# Tuning a nanobody against RimP, side chain by side chain

The target is ribosome maturation factor RimP.

Target sequence: MNSKKEIVSLIHDEFGKEEFLVSKANYNLIEVESDLWEFTIYFETKDSLSRVSELEEAISEPNPHFEATALLDKSSLNLNEGAVIEQVESWDENREENLSNVYYFEHASLENLKVEILKSDTEFIEALISGRTLINGSNGNKPDATVKTTPITFKKDKNLERSVM

Starting nanobody, numbered sequentially along the chain: QVQLVESGGGMVQPGGSLRLSCAASGFTVRKYYMSWVRRAPGKGPEWVSSIIRKFGHELYADSVKGRFTISRDNAKNTLYLQMNSLKPEDTALYYCAKDTDKKGGVKTDWGQGTQVTVSS

The predicted pose of the binder on its target:
């Protein structure tokens, strides 16, 4: 029986699509202040299924890693099946840091985060992840690629915390 | 002023071990995404390892997983790379890097590097 592959796609505005197999995925939910929660997801990849030749050549073939955080209050705190969690802007002015990041050749923000919860239980969520990021950088600082995944199962990891910057 | 000073490089035989240090000043290492990047002779930069969380969420390139361990000592404000089972392919100039978030981007600060040479 073939298990469903968990895949993240990087869809470049100007180039082709790159696809990577997800190797690890975790989430956590931490109350950081009264009526403020950080919902953090993390996923990493191990192999590429396809790459584009227009990117910077390197001797190593890096595999992208993703860490994304949405800030939730009581009205938006919902990880049940069918929930949609969004964080439009990664930059948090009060913290002077990006809440969501992609690590691929370099460190870049992940903008317009969307997490669609497909299944939920006490130990796991299954979700679709999407957003926008900057990969090439040759055309200014605006996002130039779409991050989009198949359903990914995230295990709860109470030691997972958003990166402090 | 941000400063990163790498040390601990040297010559070692295949299978040997080295521990690299990156002494940091002007900022607190725990607060930032910190990386090790290496550059072999005649080749471009290769990401090796990063630590992206206060409590030790650690990332490794496939080529070094199981052999290298990134860590930090908050009291000494120092980042480390423990390198075991070294191979000739690990020969490179190793750099410590610090990323600082900026609106719409990231700024990276680098050290000057420390040389690791693995040969018989």
């Amino acid at each position: 029986m073939n298990s469903k592959k968990e895949i993240v796609s990087l869809i470049h505005d100007e180039f082709g699509k790159e696809e990577f197999l997800v190797s690890k995925a975790n989430y956590n939910l931490i109350e950081v202040e009264s009526d403020l929660w950080e919902f953090t997801i993390y996923f990493e990849t191990k192999d590429s299924l396809s790459r584009v030749s227009e990117l910077e050549e390197a001797i190593s073939e890096p595999n992208p890693h993703f860490e994304a955080t949405a800030l939730l209050d009581k009205s938006s705190l919902n990880l049940n099946e069918g929930a949609v969690i969004e964080q439009v802007e990664s930059w948090d002015e009060n913290r002077e840091e990006n809440l969501s990041n992609v690590y691929y050749f370099e460190h870049a923000s992940l903008e317009n985060l969307k997490v669609e919860i497909l299944k939920s239980d006490t130990e796991f969520i299954e979700a679709l992840i999407s957003g926008r990021t900057l990969i090439n950088g040759s055309n200014g600082n605006k996002p130039d690629a779409t991050v989009k995944t198949t359903p990914i199962t995230f295990k709860k990891d109470k030691n997972l915390e958003r990166s402090v910057m | 002023q941000v400063q990163l000073v790498e040390s601990g490089g040297g010559m070692v035989q295949p299978g040997g071990s080295l521990r690299l240090s990156c002494a940091a000043s002007g900022f607190t290492v725990r607060k930032y995404y910190m990386s090790w990047v290496r550059r072999a002779p005649g080749k471009g930069p290769e990401w090796v390892s990063s630590i992206i969380r206060k409590f030790g969420h650690e990332l490794y390139a496939d080529s070094v997983k199981g052999r290298f361990t990134i860590s930090r000592d908050n009291a000494k404000n120092t980042l480390y790379l423990q390198m075991n089972s070294l191979k000739p392919e690990d020969t490179a100039l190793y750099y410590c890097a610090k990323d600082t978030d900026k609106k719409g981007g990231v700024k990276t600060d680098w050290g000057q590097g420390t040389q690791v040479t693995v040969s018989s």

Every structure and binding verdict here comes from computation, and none has been measured.

## 1. Y33→I + K103→W

The binder's Y33, in CDR1, rests against target Y103 and H107, while its K103, in CDR3, lies on target W91. The predicted consequence of replacing both is greatly weakened binding, so the starting design remains the incumbent. The mutant cannot be placed reliably on RimP, and the blame cannot be divided between the mutations.

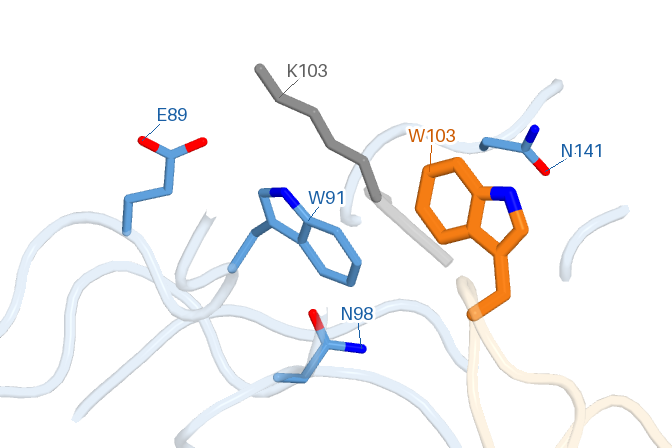
K103→W overlaid on the earlier pose near target E89, W91 and N98, with the old side chain gray, the new one orange and target residues blue. Dashes in these pictures mark polar contacts in a single prediction; the description keeps to bonds found in a majority of the models.

## 2. K103→Y

Here only the binder lysine lying on target W91 changes. Predicted affinity worsens, and the incumbent stays. With no trustworthy pose to inspect, we can only infer that a flexible, positive side chain suits this acidic neighborhood better than a ring.

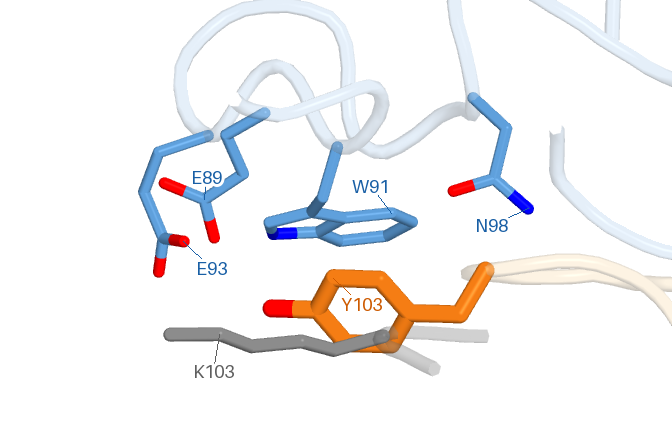
K103→Y overlaid on the earlier pose, with target E89, W91, E93 and N98.

## 3. G105→Q

In CDR3, G105 hydrogen-bonds through its backbone to target N98. Computed against the incumbent, the mutation is negative for binding and is dropped. Again the pose is uncertain. Glycine may permit a backbone shape or close approach that glutamine cannot.

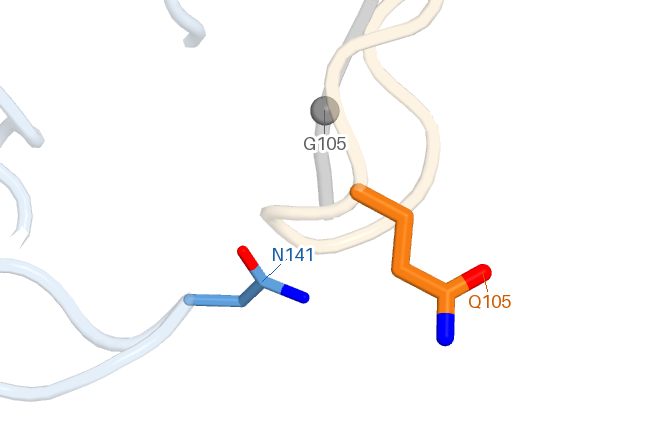
G105→Q beside target N141.

## 4. H57→F + K102→E

H57, in CDR2, touches and hydrogen-bonds to target Y42, while K102, in CDR3, only grazes target W91 and N98. Given both mutations, the mutant is expected to bind better than the incumbent, and both carry forward.

F57 gives up the hydrogen bond but spreads across target K24, N26, Y42 and D157. E102 remains peripheral. Elsewhere, binder Y33 gains packing and a hydrogen bond with target H65, and binder F55 reaches target N28, though binder I52 leaves target Y103. The phenyl ring's broader contact is a plausible cause, but neither mutation is tested alone.

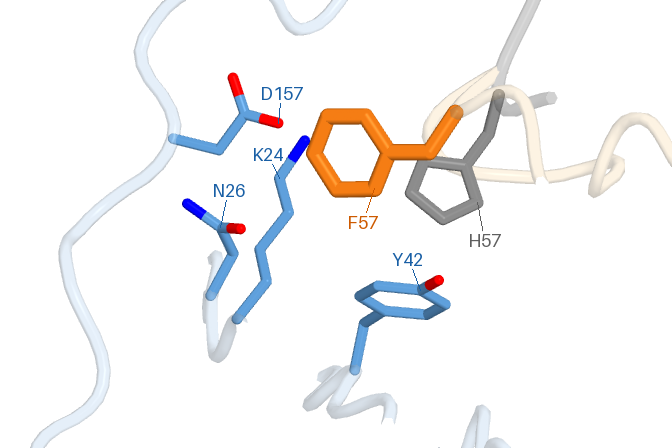
H57→F among target K24, N26, Y42 and D157.

## 5. Y32→H

In the incumbent, CDR1's Y32 makes no lasting contact with RimP. The modelled consequence of histidine is weaker binding, so tyrosine stays.

H32 finds no steady partner either. Binder E46 gains contact with target S60, but binder K54 loses its backbone hydrogen bond to target E67, and binder F55 leaves target Y27 and N28. Direct contacts do not explain this; the tyrosine may support the neighboring loop.

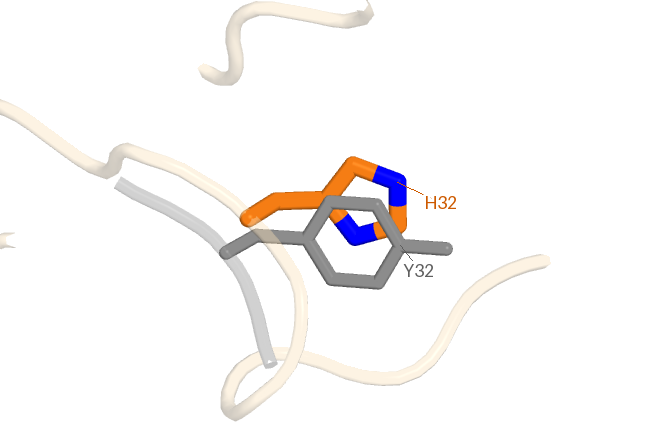
Y32→H, with no target residue near enough to draw.

## 6. F57→S

The binder's F57 covers target K24, N26, Y42 and D157. With serine there, predicted affinity falls and the incumbent holds.

S57 merely brushes target Y42, and binder Y33 trades target H65 for H107. Serine is probably too small to cover the surface the ring occupied.

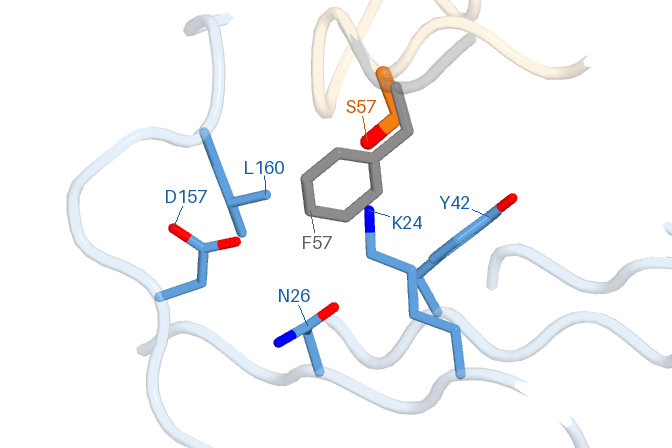
F57→S with target K24, N26, Y42, D157 and L160.

## 7. I52→Y

I52, in CDR2, sits against target Y42 and E67. The computed effect of tyrosine on binding is unfavorable, and it is not kept.

Y52 touches target Y42, H65 and Y103 and hydrogen-bonds to H65. Its neighbors, however, lose ground: binder K54 gives up its backbone bond to target E67, while binder F55 and F57 leave target Y27 and N26, respectively. The larger ring seems to win its own contacts by unseating the loop.

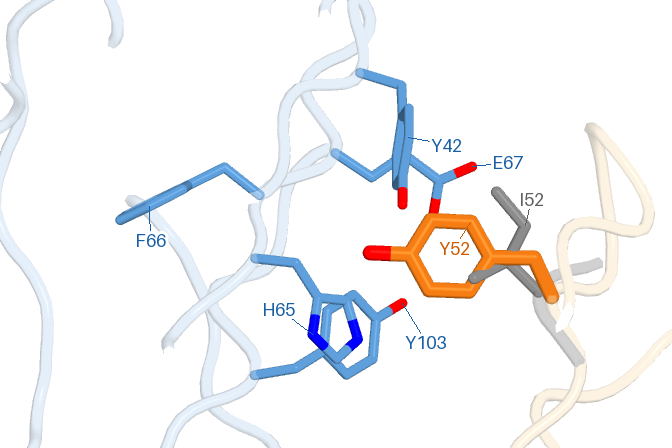
I52→Y near target Y42, H65, E67 and Y103.

## 8. F57→R

Arginine replaces the binder ring spanning target K24, N26, Y42 and D157. This mutant is expected to fall short of the incumbent in binding, so F57 remains.

R57 still lies on target Y42, hydrogen-bonds to N26 and forms a salt bridge with D157, but it also brings positive charge close to target K24. Binder K54 again loses its backbone bond to target E67. Repulsion and the cost of stripping water from a charge may outweigh the new bonds.

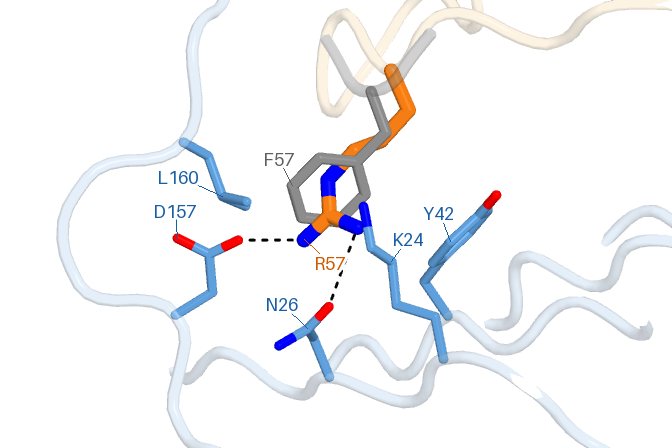
F57→R amid target K24, N26, Y42 and D157.

## 9. F55→M

CDR2's F55 contacts target Y27, N28, T40, Y42 and D157. The methionine mutant is predicted to be the tighter binder and becomes the incumbent.

M55 exchanges target Y42 for N26, keeps the other partners, and makes backbone hydrogen bonds to target E67 and R162. Binder K54 adds a salt bridge to target E97 and a backbone-to-backbone bond with target V164. A flexible, nonpolar chain probably fills this site while letting the loop settle more closely.

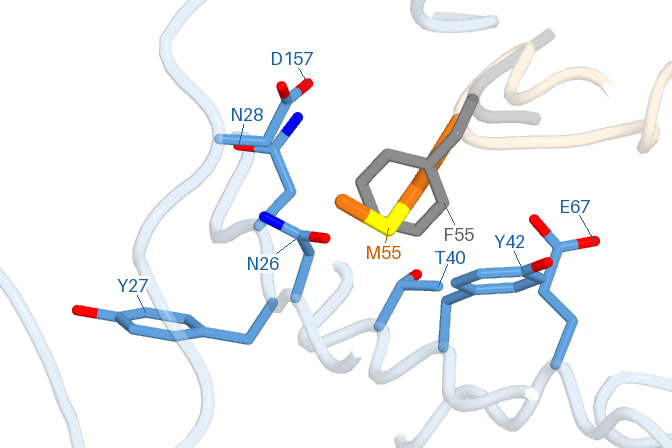
F55→M with target N26, Y27, N28, T40, Y42, E67 and D157.

## 10. I52→T

The binder's I52 still leans on target Y42 and E67. Threonine brings strengthened binding in the prediction and is carried forward.

T52 keeps the contact with target Y42 and hydrogen-bonds to target E67, which also gains a bond from the backbone of binder R53. Threonine is branched like isoleucine but smaller, and its hydroxyl is likely a better neighbor for a carboxylate.

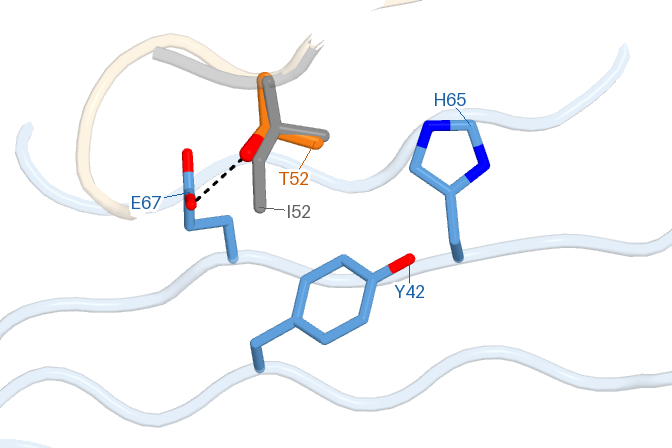
I52→T beside target Y42, H65 and E67.

## 11. M55→Q

Binder M55 nestles among target N26, Y27, N28, T40 and D157, its backbone bonded to E67 and R162. With glutamine, modelled affinity drops sharply, and the incumbent stands.

Q55 instead touches target I30, T40 and L160, hydrogen-bonding to T40. The backbone bonds from binder positions 53, 54 and 55 to target E67 all disappear. Glutamine is about as long as methionine, so its polar tip is the likely problem.

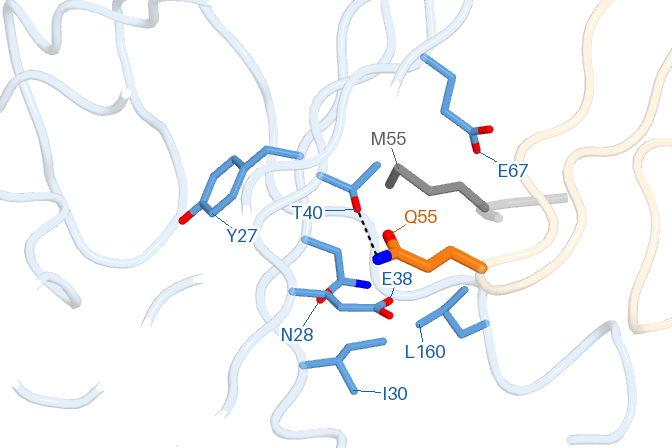
M55→Q near target Y27, N28, I30, T40, E67 and L160.

## 12. K54→F

K54, in CDR2, forms a salt bridge with target E38 and rests on E67, though it sits near the target's positive R95. Its backbone bonds to target E67 and V164. Computed against the incumbent, phenylalanine is a setback for binding, so lysine stays.

F54 lies against target T40, E67 and L99 and retains the backbone bond to E67. That packing apparently cannot repay the lost salt bridge and V164 bond, even with the repulsion removed.

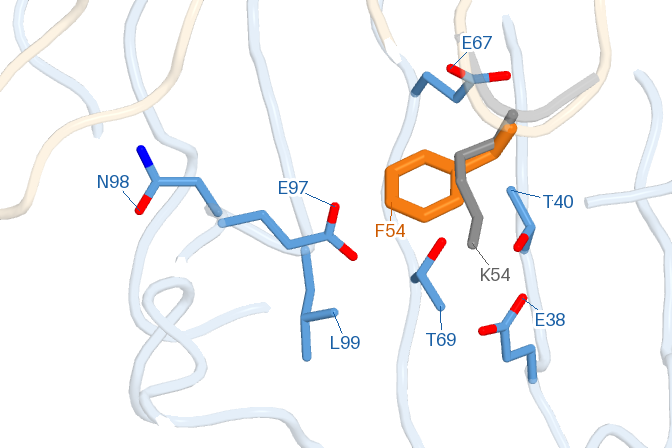
K54→F with target E38, T40, E67 and L99.

## 13. F57→D

The binder's F57 now touches target R162 as well as K24, N26, Y42 and D157. Given aspartate there, the mutant is expected to bind less well than the incumbent and is set aside.

D57 looks well matched, with salt bridges to target K24 and R162, a hydrogen bond to N26 and contact with Y42. Yet both charges have now lost to phenylalanine, suggesting that broad nonpolar coverage matters more here than charge pairing.

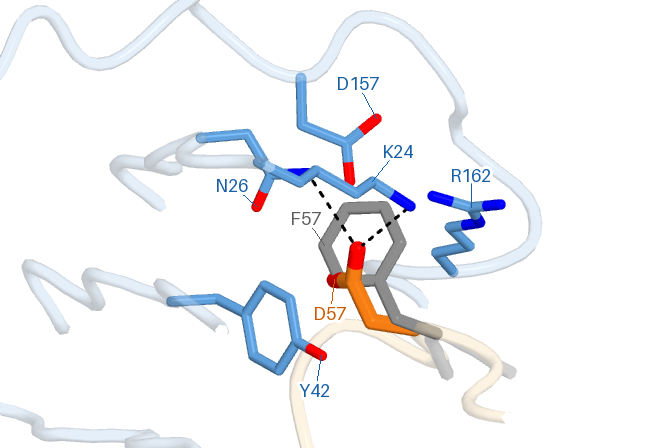
F57→D among target K24, N26, Y42, D157 and R162.

## 14. R30→L + M55→N

CDR1's R30 hydrogen-bonds to the backbone of target E161 and S163, while binder M55 fills the site around target Y27, N28 and T40. The double mutant is predicted to be a far looser binder, and neither mutation is kept.

The nanobody shifts on RimP. L30 has no stable partner, and N55 only hydrogen-bonds to target E67 and touches L160. Binder Y33 also loses its bond to target H65. Either mutation could be responsible, although the result echoes that of glutamine at position 55.

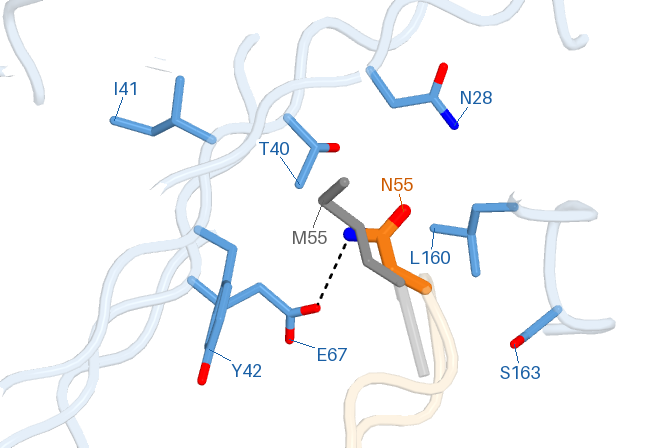
M55→N near target N28, T40, Y42, E67 and L160.

## 15. D99→E

D99, in CDR3, touches and hydrogen-bonds to target H107. The predicted consequence of lengthening it is stronger binding, and this mutant becomes the incumbent.

E99 engages target H107 in the same ways, while binder R30 gains a hydrogen bond to the backbone of target V164. The local contacts do not explain the gain, though the extra reach may let the binder sit more comfortably.

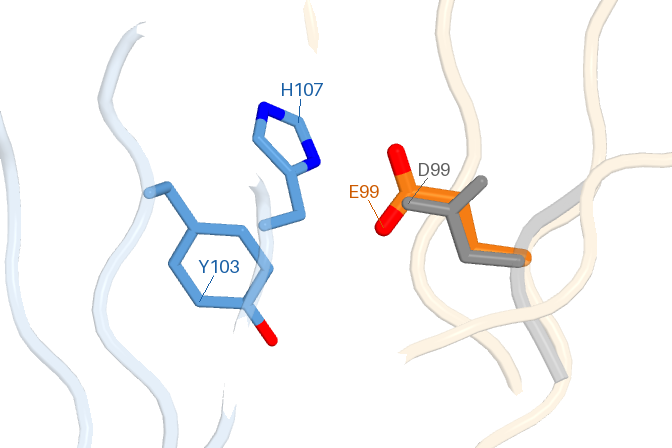
D99→E beside target Y103 and H107.

## What RimP wants from a binder

The best design overall carries I52→T + F55→M + H57→F + D99→E + K102→E. It is predicted to bind far better than the start, with a confidently modelled interface.

Final sequence: QVQLVESGGGMVQPGGSLRLSCAASGFTVRKYYMSWVRRAPGKGPEWVSSITRKMGFELYADSVKGRFTISRDNAKNTLYLQMNSLKPEDTALYYCAKETDEKGGVKTDWGQGTQVTVSS

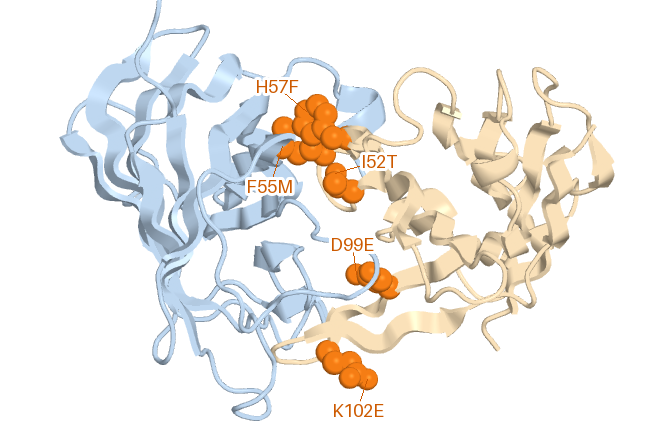
The final complex, with RimP pale blue, the binder pale orange and side chains that differ from the start as orange spheres.

The predictions favor a closely seated CDR2 whose backbone, at binder positions 53 to 55, hydrogen-bonds to target E67. Around that anchor they prefer a small hydroxyl-bearing threonine at 52, a lysine at 54 to pair with target E38, a flexible nonpolar methionine at 55, and a phenyl ring at 57 across the target's Y42 patch.

In CDR3, they favor glutamate at 99 against target H107, lysine at 103 by target E89 and W91, and glycine at 105 by target N98. Binder E102 has no separately established benefit. In CDR1, tyrosine beats histidine at 32 despite lacking a steady contact. Binder R30 and Y33 also look worth keeping, though each is changed only within a pair.

The predictions argue against a bulky ring at binder position 52, polar amides at 55, small or charged residues at 57, and aromatic replacements for the lysines at 54 and 103. They also caution against judging a side chain by its own new bonds, since several mutants gain those while their neighbors lose hold of the target.